The target is a DUF4878 domain-containing protein from Subdoligranulum, and the sequence used may be just one domain of it. Its binding site is a largely nonpolar surface formed by helices, with adjoining strands and loops.

Target sequence: MKKKHAAWLVSVLWSVLLFCGCGYSPEAQIQQLNDRFCDSYNHLDVEGVLDCLEPSMAESINAMVEFSVGVFGALTDMDLDMDAETMYSLLNLCVNLTPESELEAMGMPELTMELQSLELSEWEDEAVAVVDITLEAGDQIQQERCQVYYVNLDGDWYFSNMNFEQ

The starting binder, a 63-residue miniprotein, meets this site with two helices: MKFSKKEKILFELAVELITKLKEFKKIVDDDDDDSEEKAKKVIYDIARTFMEQVFALLMANNN

Modelled complex:
Amino acid sequence: MKKKHAAWLVSVLWSVLLFCGCGYSPEAQIQQLNDRFCDSYNHLDVEGVLDCLEPSMAESINAMVEFSVGVFGALTDMDLDMDAETMYSLLNLCVNLTPESELEAMGMPELTMELQSLELSEWEDEAVAVVDITLEAGDQIQQERCQVYYVNLDGDWYFSNMNFEQ
Amino acid sequence: MKFSKKEKILFELAVELITKLKEFKKIVDDDDDDSEEKAKKVIYDIARTFMEQVFALLMANNN
């Protein structure tokens, strides 16, 4: 194999490894997480938003959704045996089947998160970022600079809720 | 008994979800000419309320 072709192949292999996420820096992975969260939020993708959250936080939300469906069933004398995942799938389906013009008429949210700085823990399994958050909903715009917390669990980054169990 | 900020947000999610499910059922039961449009709006309100409460949970902390 000619030297030029070998160098090109090494470059392609490097790019594939980085694209697969194995070589991504913690900062790049956290930026990608923020982007996925905002994209899911802005498309009302309930499952997408929950996938960004630390599993214990998502499980607490799932439990509350299932409790709510159960209470609703009891109040209306309906035998509803629906888990949270099914509820989310139905919501996502209904949103996905709605024409974009109808979605826009209802006032879709616009969330952005601009990463300003990032501090990693000693073991690089936790992070705190300063993030500029803008949320536009209807005629209202809210802007705030916040500290956002992250945790790495088994190689994947999530939004952390370290105070969730207080 | 006191509830944490996060527990209050979860309870609010539950109350809003139950309320919206009842509204959705009423729209379906009434079956008026505009029931489909009303039902779509309630589904959007459910999804949007869900997003707002999840975001509030994420931003909840001691500060």

All complexes described here are computer models, and every binding outcome is a prediction rather than a measurement. Each round alters the baseline, the best design so far.

Round 1 makes two replacements in the binder's second helix: Ile43Val, beside target Cys94, and Leu57Phe, beside target Ile61. Predicted binding is stronger, and this design becomes the baseline. Val43 keeps its contact, while Phe57 reaches target Met57 as well as Ile61. The broader ring plausibly covers this nonpolar patch better, though the two effects are not separated.

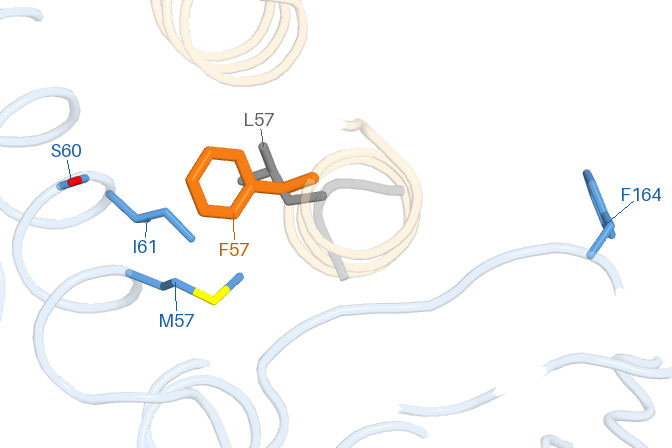
Leu57Phe near target Met57, Ser60, Ile61 and Phe164, with the old side chain gray, the new one orange and target residues blue. Here and below, any dashes link polar atoms that lie close in one sampled model; the discussion ignores those that don't recur across predictions.

Round 2 combines Lys22Leu, Met51Ile and Met59Ser. On the target, the lysine touches Phe72, Met51 lies among Tyr41, Leu44, Asp45, Val46 and Val49, and Met59 covers Met162 through Phe164. The design scores about level with the baseline and is not kept. Leu22 still meets Phe72, Ile51 loses only Asp45, and Ser59 retains just Phe164, suggesting that the long side chain at 59 is dispensable.

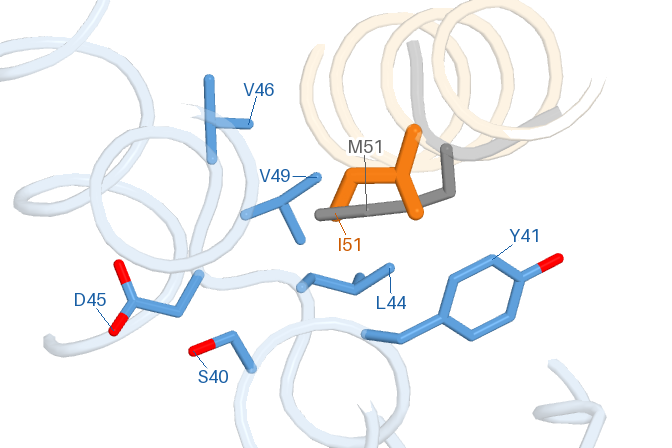
Met51Ile beside target Tyr41, Leu44, Asp45, Val46 and Val49.

In round 3 the replacements are Ala47Met, Phe55Leu and Phe57Ala. The alanine rests against target Leu44, Phe55 against target Phe37, Leu111, Ile133 and Met162, and Phe57 against target Met57 and Ile61. Together they are predicted to impair binding. Met47 gains neighbors, but Leu55 reaches only target Phe37 and Tyr41, and Ala57 merely grazes Met57. Lost aromatic surface could be responsible, as could crowding at 47.

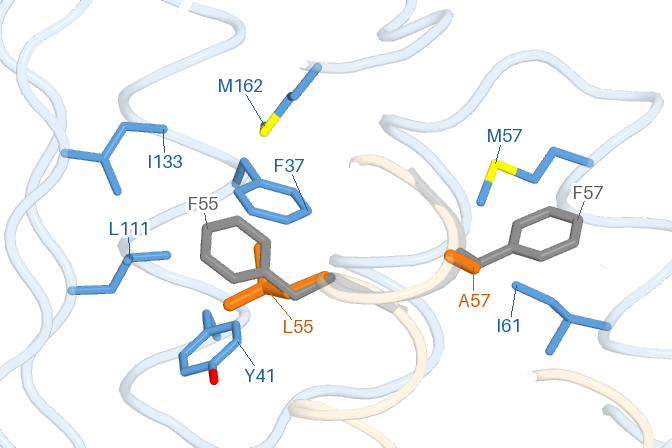
Phe55Leu and Phe57Ala among target Phe37, Tyr41, Met57, Ile61, Leu111, Ile133 and Met162.

Round 4 pairs Lys22Leu, at target Phe72, with Lys40Gln, which alters a lysine salt-bridged to target Glu102. Predicted binding is essentially unchanged, so the baseline stands. Leu22 preserves the ring contact, while Gln40 only brushes target Thr98, Glu102 and Met106. The salt bridge seems to add little, as is common where water competes for the charges.

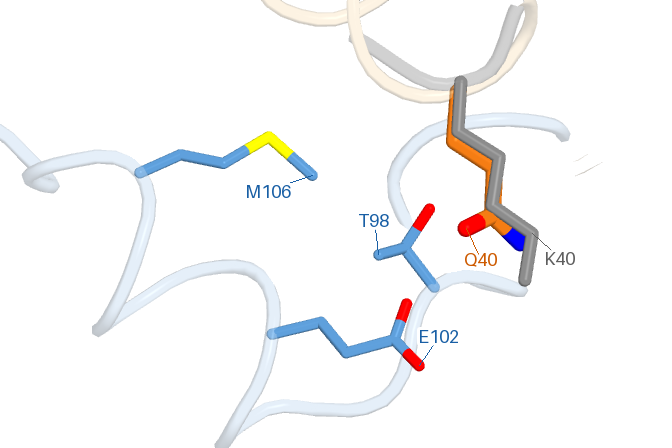
Lys40Gln near target Thr98, Glu102 and Met106.

Round 5 introduces Leu21Val, where the leucine touches target Phe72, and Phe57Leu, where the ring spans target Met57 and Ile61. The result scores far below the baseline. Val21 still touches Phe72, but Leu57 loses Met57. This fits a preference for the ring at 57, although valine, which branches at its beta carbon and favors helices less than leucine, may share the cost.

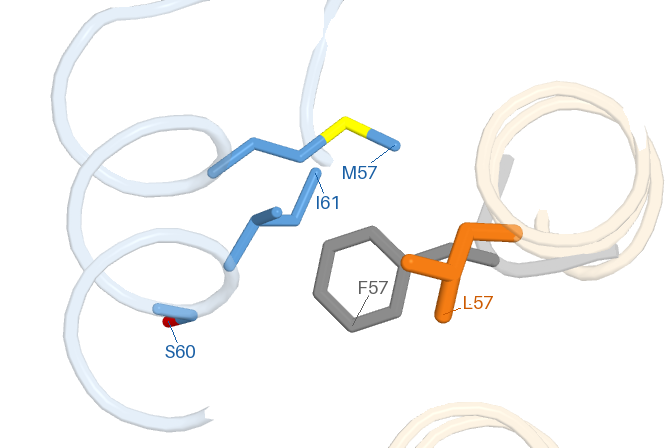
Phe57Leu beside target Met57, Ser60 and Ile61.

Round 6 brings together Lys22Leu, Tyr44Leu and Phe50Met. Lys22 touches target Phe72; Tyr44 contacts target Leu44, Met106 and Met108 and hydrogen-bonds to the backbone of Met106 and Gly107; Phe50 meets target Val46, Val65, Tyr88 and Leu91. The combination is predicted to be advantageous, and all three enter the baseline. Leu22 stays on Phe72, and Met50 keeps Val46 and Val65. The binder's new Leu44 settles among target Cys94, Val95, Leu103 and Met106, while binder Arg48 now bonds to the Met106 backbone. A snugger nonpolar fit at 44 is a reasonable explanation, but it is not tested alone.

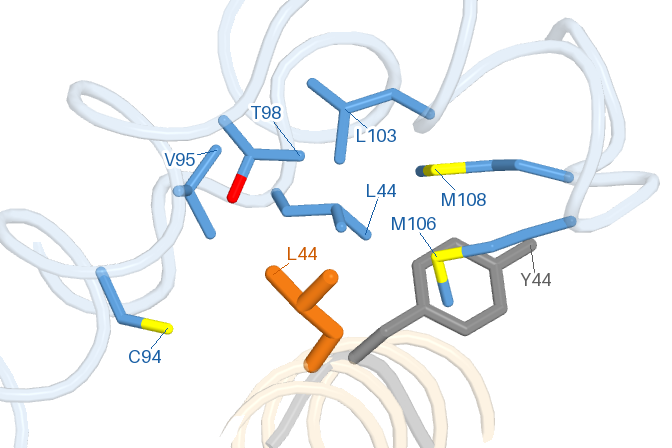
Tyr44Leu among target Leu44, Cys94, Val95, Thr98, Leu103, Met106 and Met108.

Round 7 tries Asp32Glu, in a binder loop without steady target contact, and Met51Ile, in the pocket between target Tyr41 and Val49. Both are predicted to be tolerated, with no gain to carry forward. Glu32 remains uninvolved, and Ile51 again keeps every neighbor except Asp45. The pocket apparently accepts either aliphatic side chain.

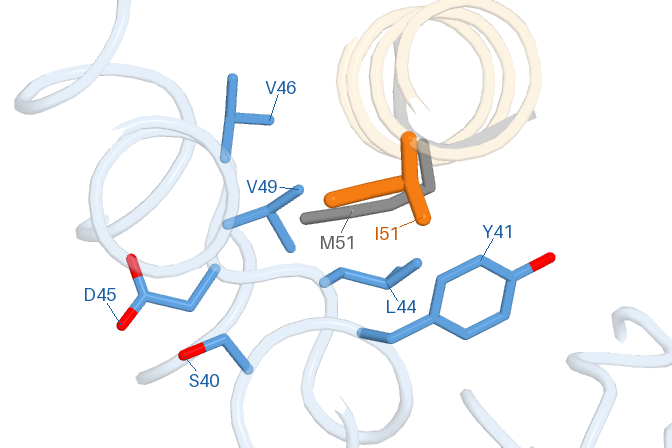
Met51Ile with target Ser40, Tyr41, Leu44, Asp45, Val46 and Val49.

In round 8, Lys40Gln removes the charge facing target Glu102, and Val54Thr alters a contact with target Val49, Leu50 and Ile61. The design scores much like the baseline, which stays. Gln40 hydrogen-bonds to target Thr98, and Thr54 keeps all of valine's neighbors, probably because the two have nearly the same shape.

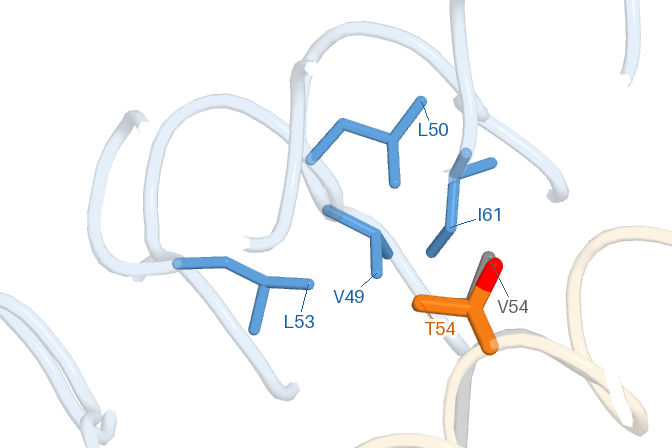
Val54Thr beside target Val49, Leu50, Leu53 and Ile61.

Round 9 makes Leu22Pro, Ala47Val and Arg48Asp, at residues that respectively touch target Phe72, touch target Leu44 and bond to the target Met106 backbone. Predicted binding is much weaker. Pro22 still meets Phe72 and Val47 adds target Val46 and Leu91, but Asp48 has no lasting contact, and binder Leu44 loses target Cys94 and Val95. Proline lacks the amide hydrogen that a helix needs, making it a natural suspect alongside the lost bond and the added bulk at 47.

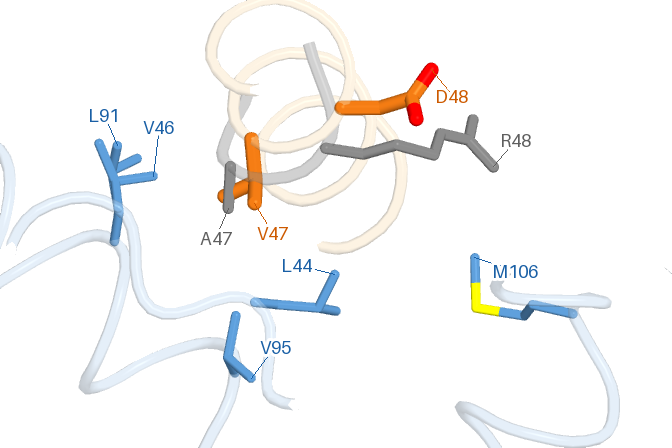
Ala47Val and Arg48Asp near target Leu44, Val46, Leu91, Val95 and Met106.

Round 10 consists of Leu21Met, Lys40Gln and Lys41Gln. Leu21 lies on target Phe72, Lys40 pairs with target Glu102, and Lys41 has no steady partner. Predicted binding hardly moves, and none is retained. Met21 extends to target Ser68 and Val69 while keeping Phe72, Gln40 bonds to target Thr98, and Gln41 skims target Met106. Methionine, flexible and comfortable in helices, appears to stand in adequately for leucine.

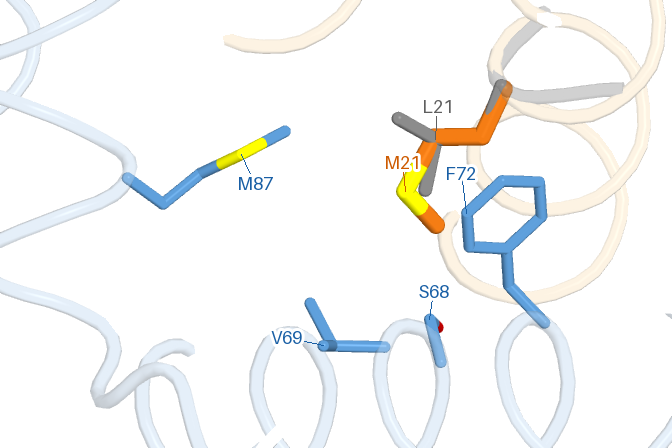
Leu21Met near target Ser68, Val69, Phe72 and Met87.

Round 11 applies Ala14Gly at target Met64, Leu21Ile at target Phe72, and Met51Tyr in the pocket by target Tyr41. The set is predicted to be severely damaging. Gly14 trades its Met64 contact for a backbone hydrogen bond to target Ser68, and Ile21 stays on Phe72. Tyr51 keeps methionine's neighbors and adds bonds to the target backbone from Leu44 to Val46, so the contacts do not explain the loss. Glycine and a beta-branched residue may weaken the first helix, or the ring may strain the pocket.

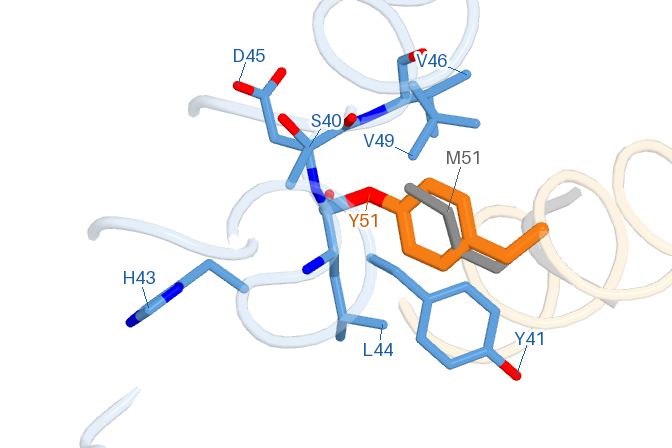
Met51Tyr among target Ser40, Tyr41, His43, Leu44, Asp45, Val46 and Val49.

Round 12 pairs Leu58Ala with Asn61Asp. Leu58 touches target Phe37, Leu53, Met57, Phe159, Asn161 and Met162 and shares a backbone hydrogen bond with Met162; Asn61 has no regular contact. The design scores on a par with the baseline and is set aside. Ala58 only grazes Leu53 and Met57, and Asp61 stays free. The contacts do not explain why so much lost packing costs so little.

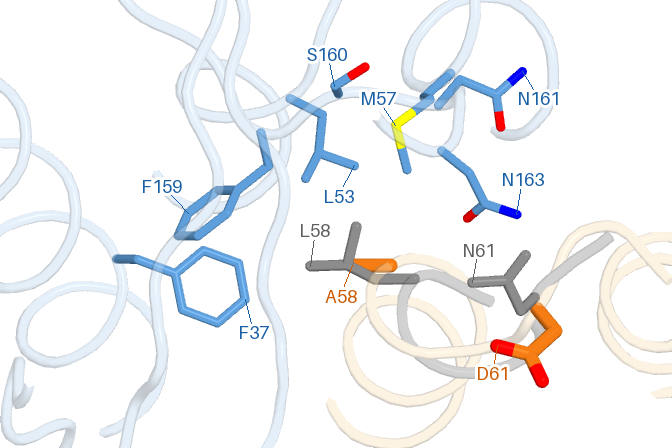
Leu58Ala and Asn61Asp near target Phe37, Leu53, Met57, Phe159 and Asn161.

In round 13, Met50Phe changes the residue against target Val46 and Val65, and Leu58Asn the one between target Phe37, Leu53 and the Phe159 strand. Predicted binding is about the same, leaving the baseline in place. Phe50 meets target Val46, Leu50, Ile61 and Tyr88, while Asn58 holds only Leu53 and Phe159. Position 58 again looks permissive. Since Lys22Leu also appears in two neutral rounds, this result points indirectly to Tyr44Leu as the useful part of round 6.

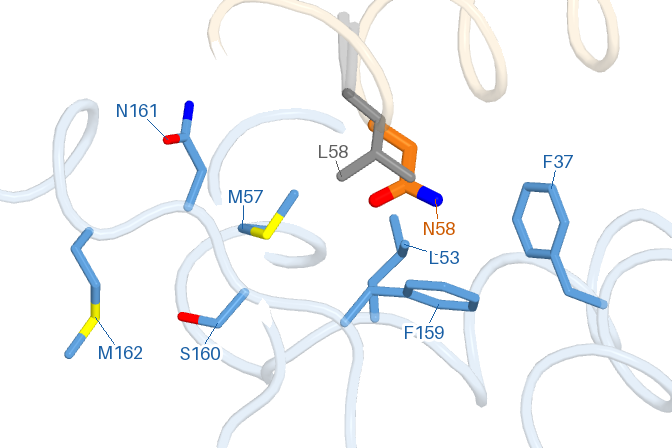
Leu58Asn beside target Phe37, Leu53, Met57, Phe159, Asn161 and Met162.

Round 14 tests Leu13Ile, Ile46Val and Glu52Lys. Leu13 lightly touches target Ile61 and Val65, Ile46 rests on target Leu91, and Glu52 brushes target Tyr41. The three are predicted to be tolerated but are not adopted. Ile13 sits more firmly on Ile61, and the other two keep their partners. Even the charge reversal passes, presumably because position 52 is peripheral.

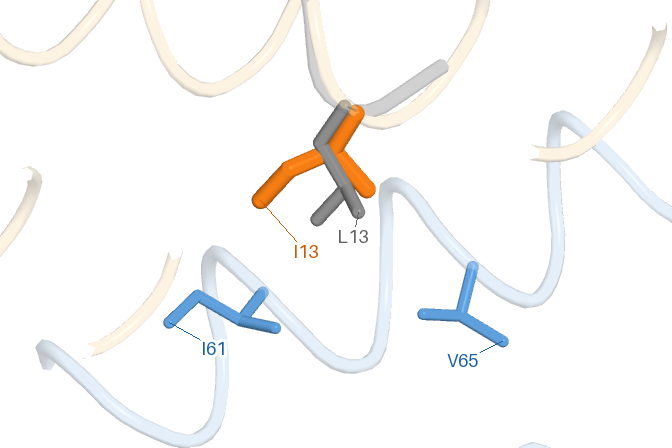
Leu13Ile beside target Ile61 and Val65.

Round 15 combines Val43Ile, at target Leu91 and Cys94, with Met51Trp, in the pocket by target Tyr41, and Leu58Ile, by target Phe37 and the Phe159 strand. It scores below the baseline. Ile43 loses Leu91, and Ile58 keeps only target Phe37, Leu53 and Met162. Trp51 bonds to the Tyr41 backbone and reaches target Met108, but leaves target Asp45, Val46 and Val49. Given the tolerance at 58, an oversized ring at 51 is a likelier cause, and undoing Ile43Val may contribute.

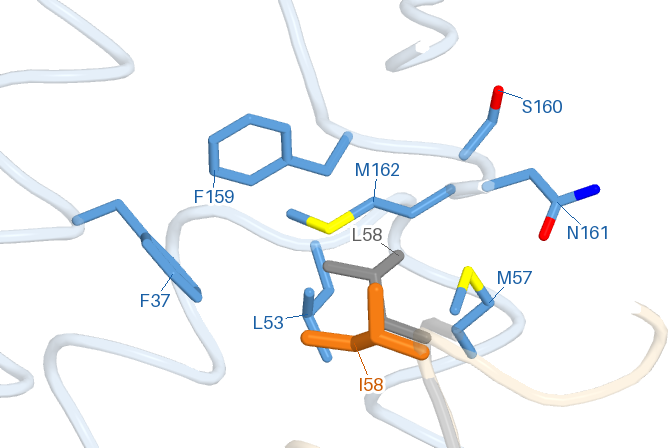
Leu58Ile among target Phe37, Leu53, Met57, Phe159, Asn161 and Met162.

Round 16 makes Ile18Asn, where isoleucine contacts target Ser68 and Val71, and Ala47Tyr, next to target Leu44. The pair is predicted to impair binding. Asn18 bonds to Ser68 and touches target Phe72 but gives up Val71. Tyr47 bonds to the target backbone at Leu44, Leu91 and Asn92, yet binder Leu44 loses target Cys94 and Val95, as in round 9. Bulk at 47 may displace neighboring packing, though the polar residue at 18 could also be costly.

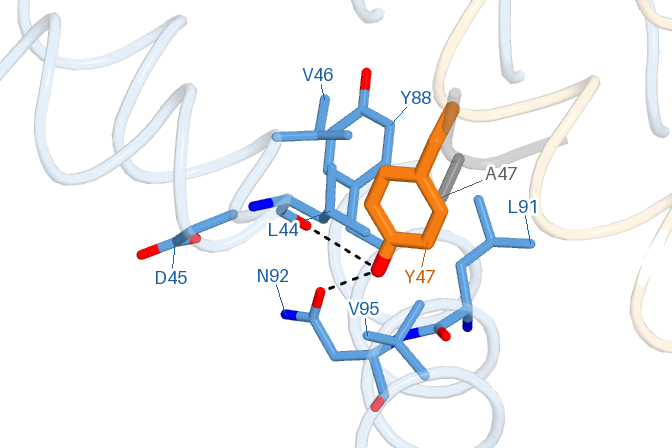
Ala47Tyr among target Leu44, Asp45, Val46, Tyr88, Leu91, Asn92 and Val95.

The best design overall is that of round 6, carrying Lys22Leu, Ile43Val, Tyr44Leu, Phe50Met and Leu57Phe. It scores above the start, and its interface is modeled with confidence.

Final sequence: MKFSKKEKILFELAVELITKLLEFKKIVDDDDDDSEEKAKKVVLDIARTMMEQVFAFLMANNN

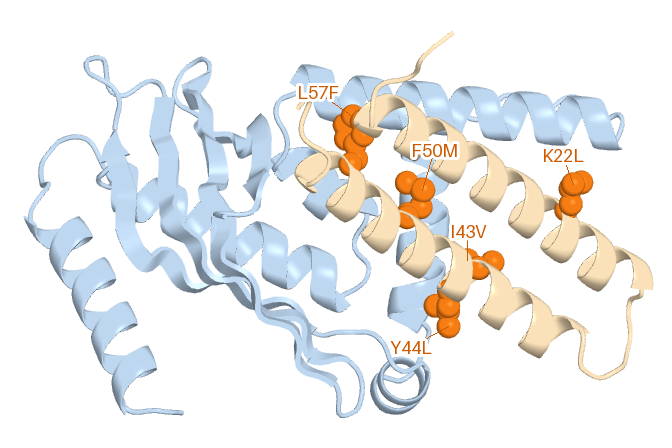
The final complex, with the target pale blue, the binder pale orange and side chains that differ from the start as orange spheres.

For this target, the predictions favor well-fitted nonpolar side chains on both binder helices, although every preference is inferred from grouped replacements. The first helix follows the target from Met64 to Phe72, and does well with Ala14, Ile18 and leucine or methionine at 21. On the second, the favored pattern is Val43 and Leu44 by target Cys94, a small Ala47, methionine or phenylalanine at 50, methionine or isoleucine at 51, Phe55 by target Phe37, and Phe57 over target Met57 and Ile61. Arg48 is worth retaining for its bond to the target backbone, whereas positions 40, 52, 58 and 59 appear forgiving. The predictions argue against proline or glycine within the first helix, beta branching at 21, larger residues at 47, aromatic rings at 51 and smaller ones than phenylalanine at 57, even in designs that gain hydrogen bonds.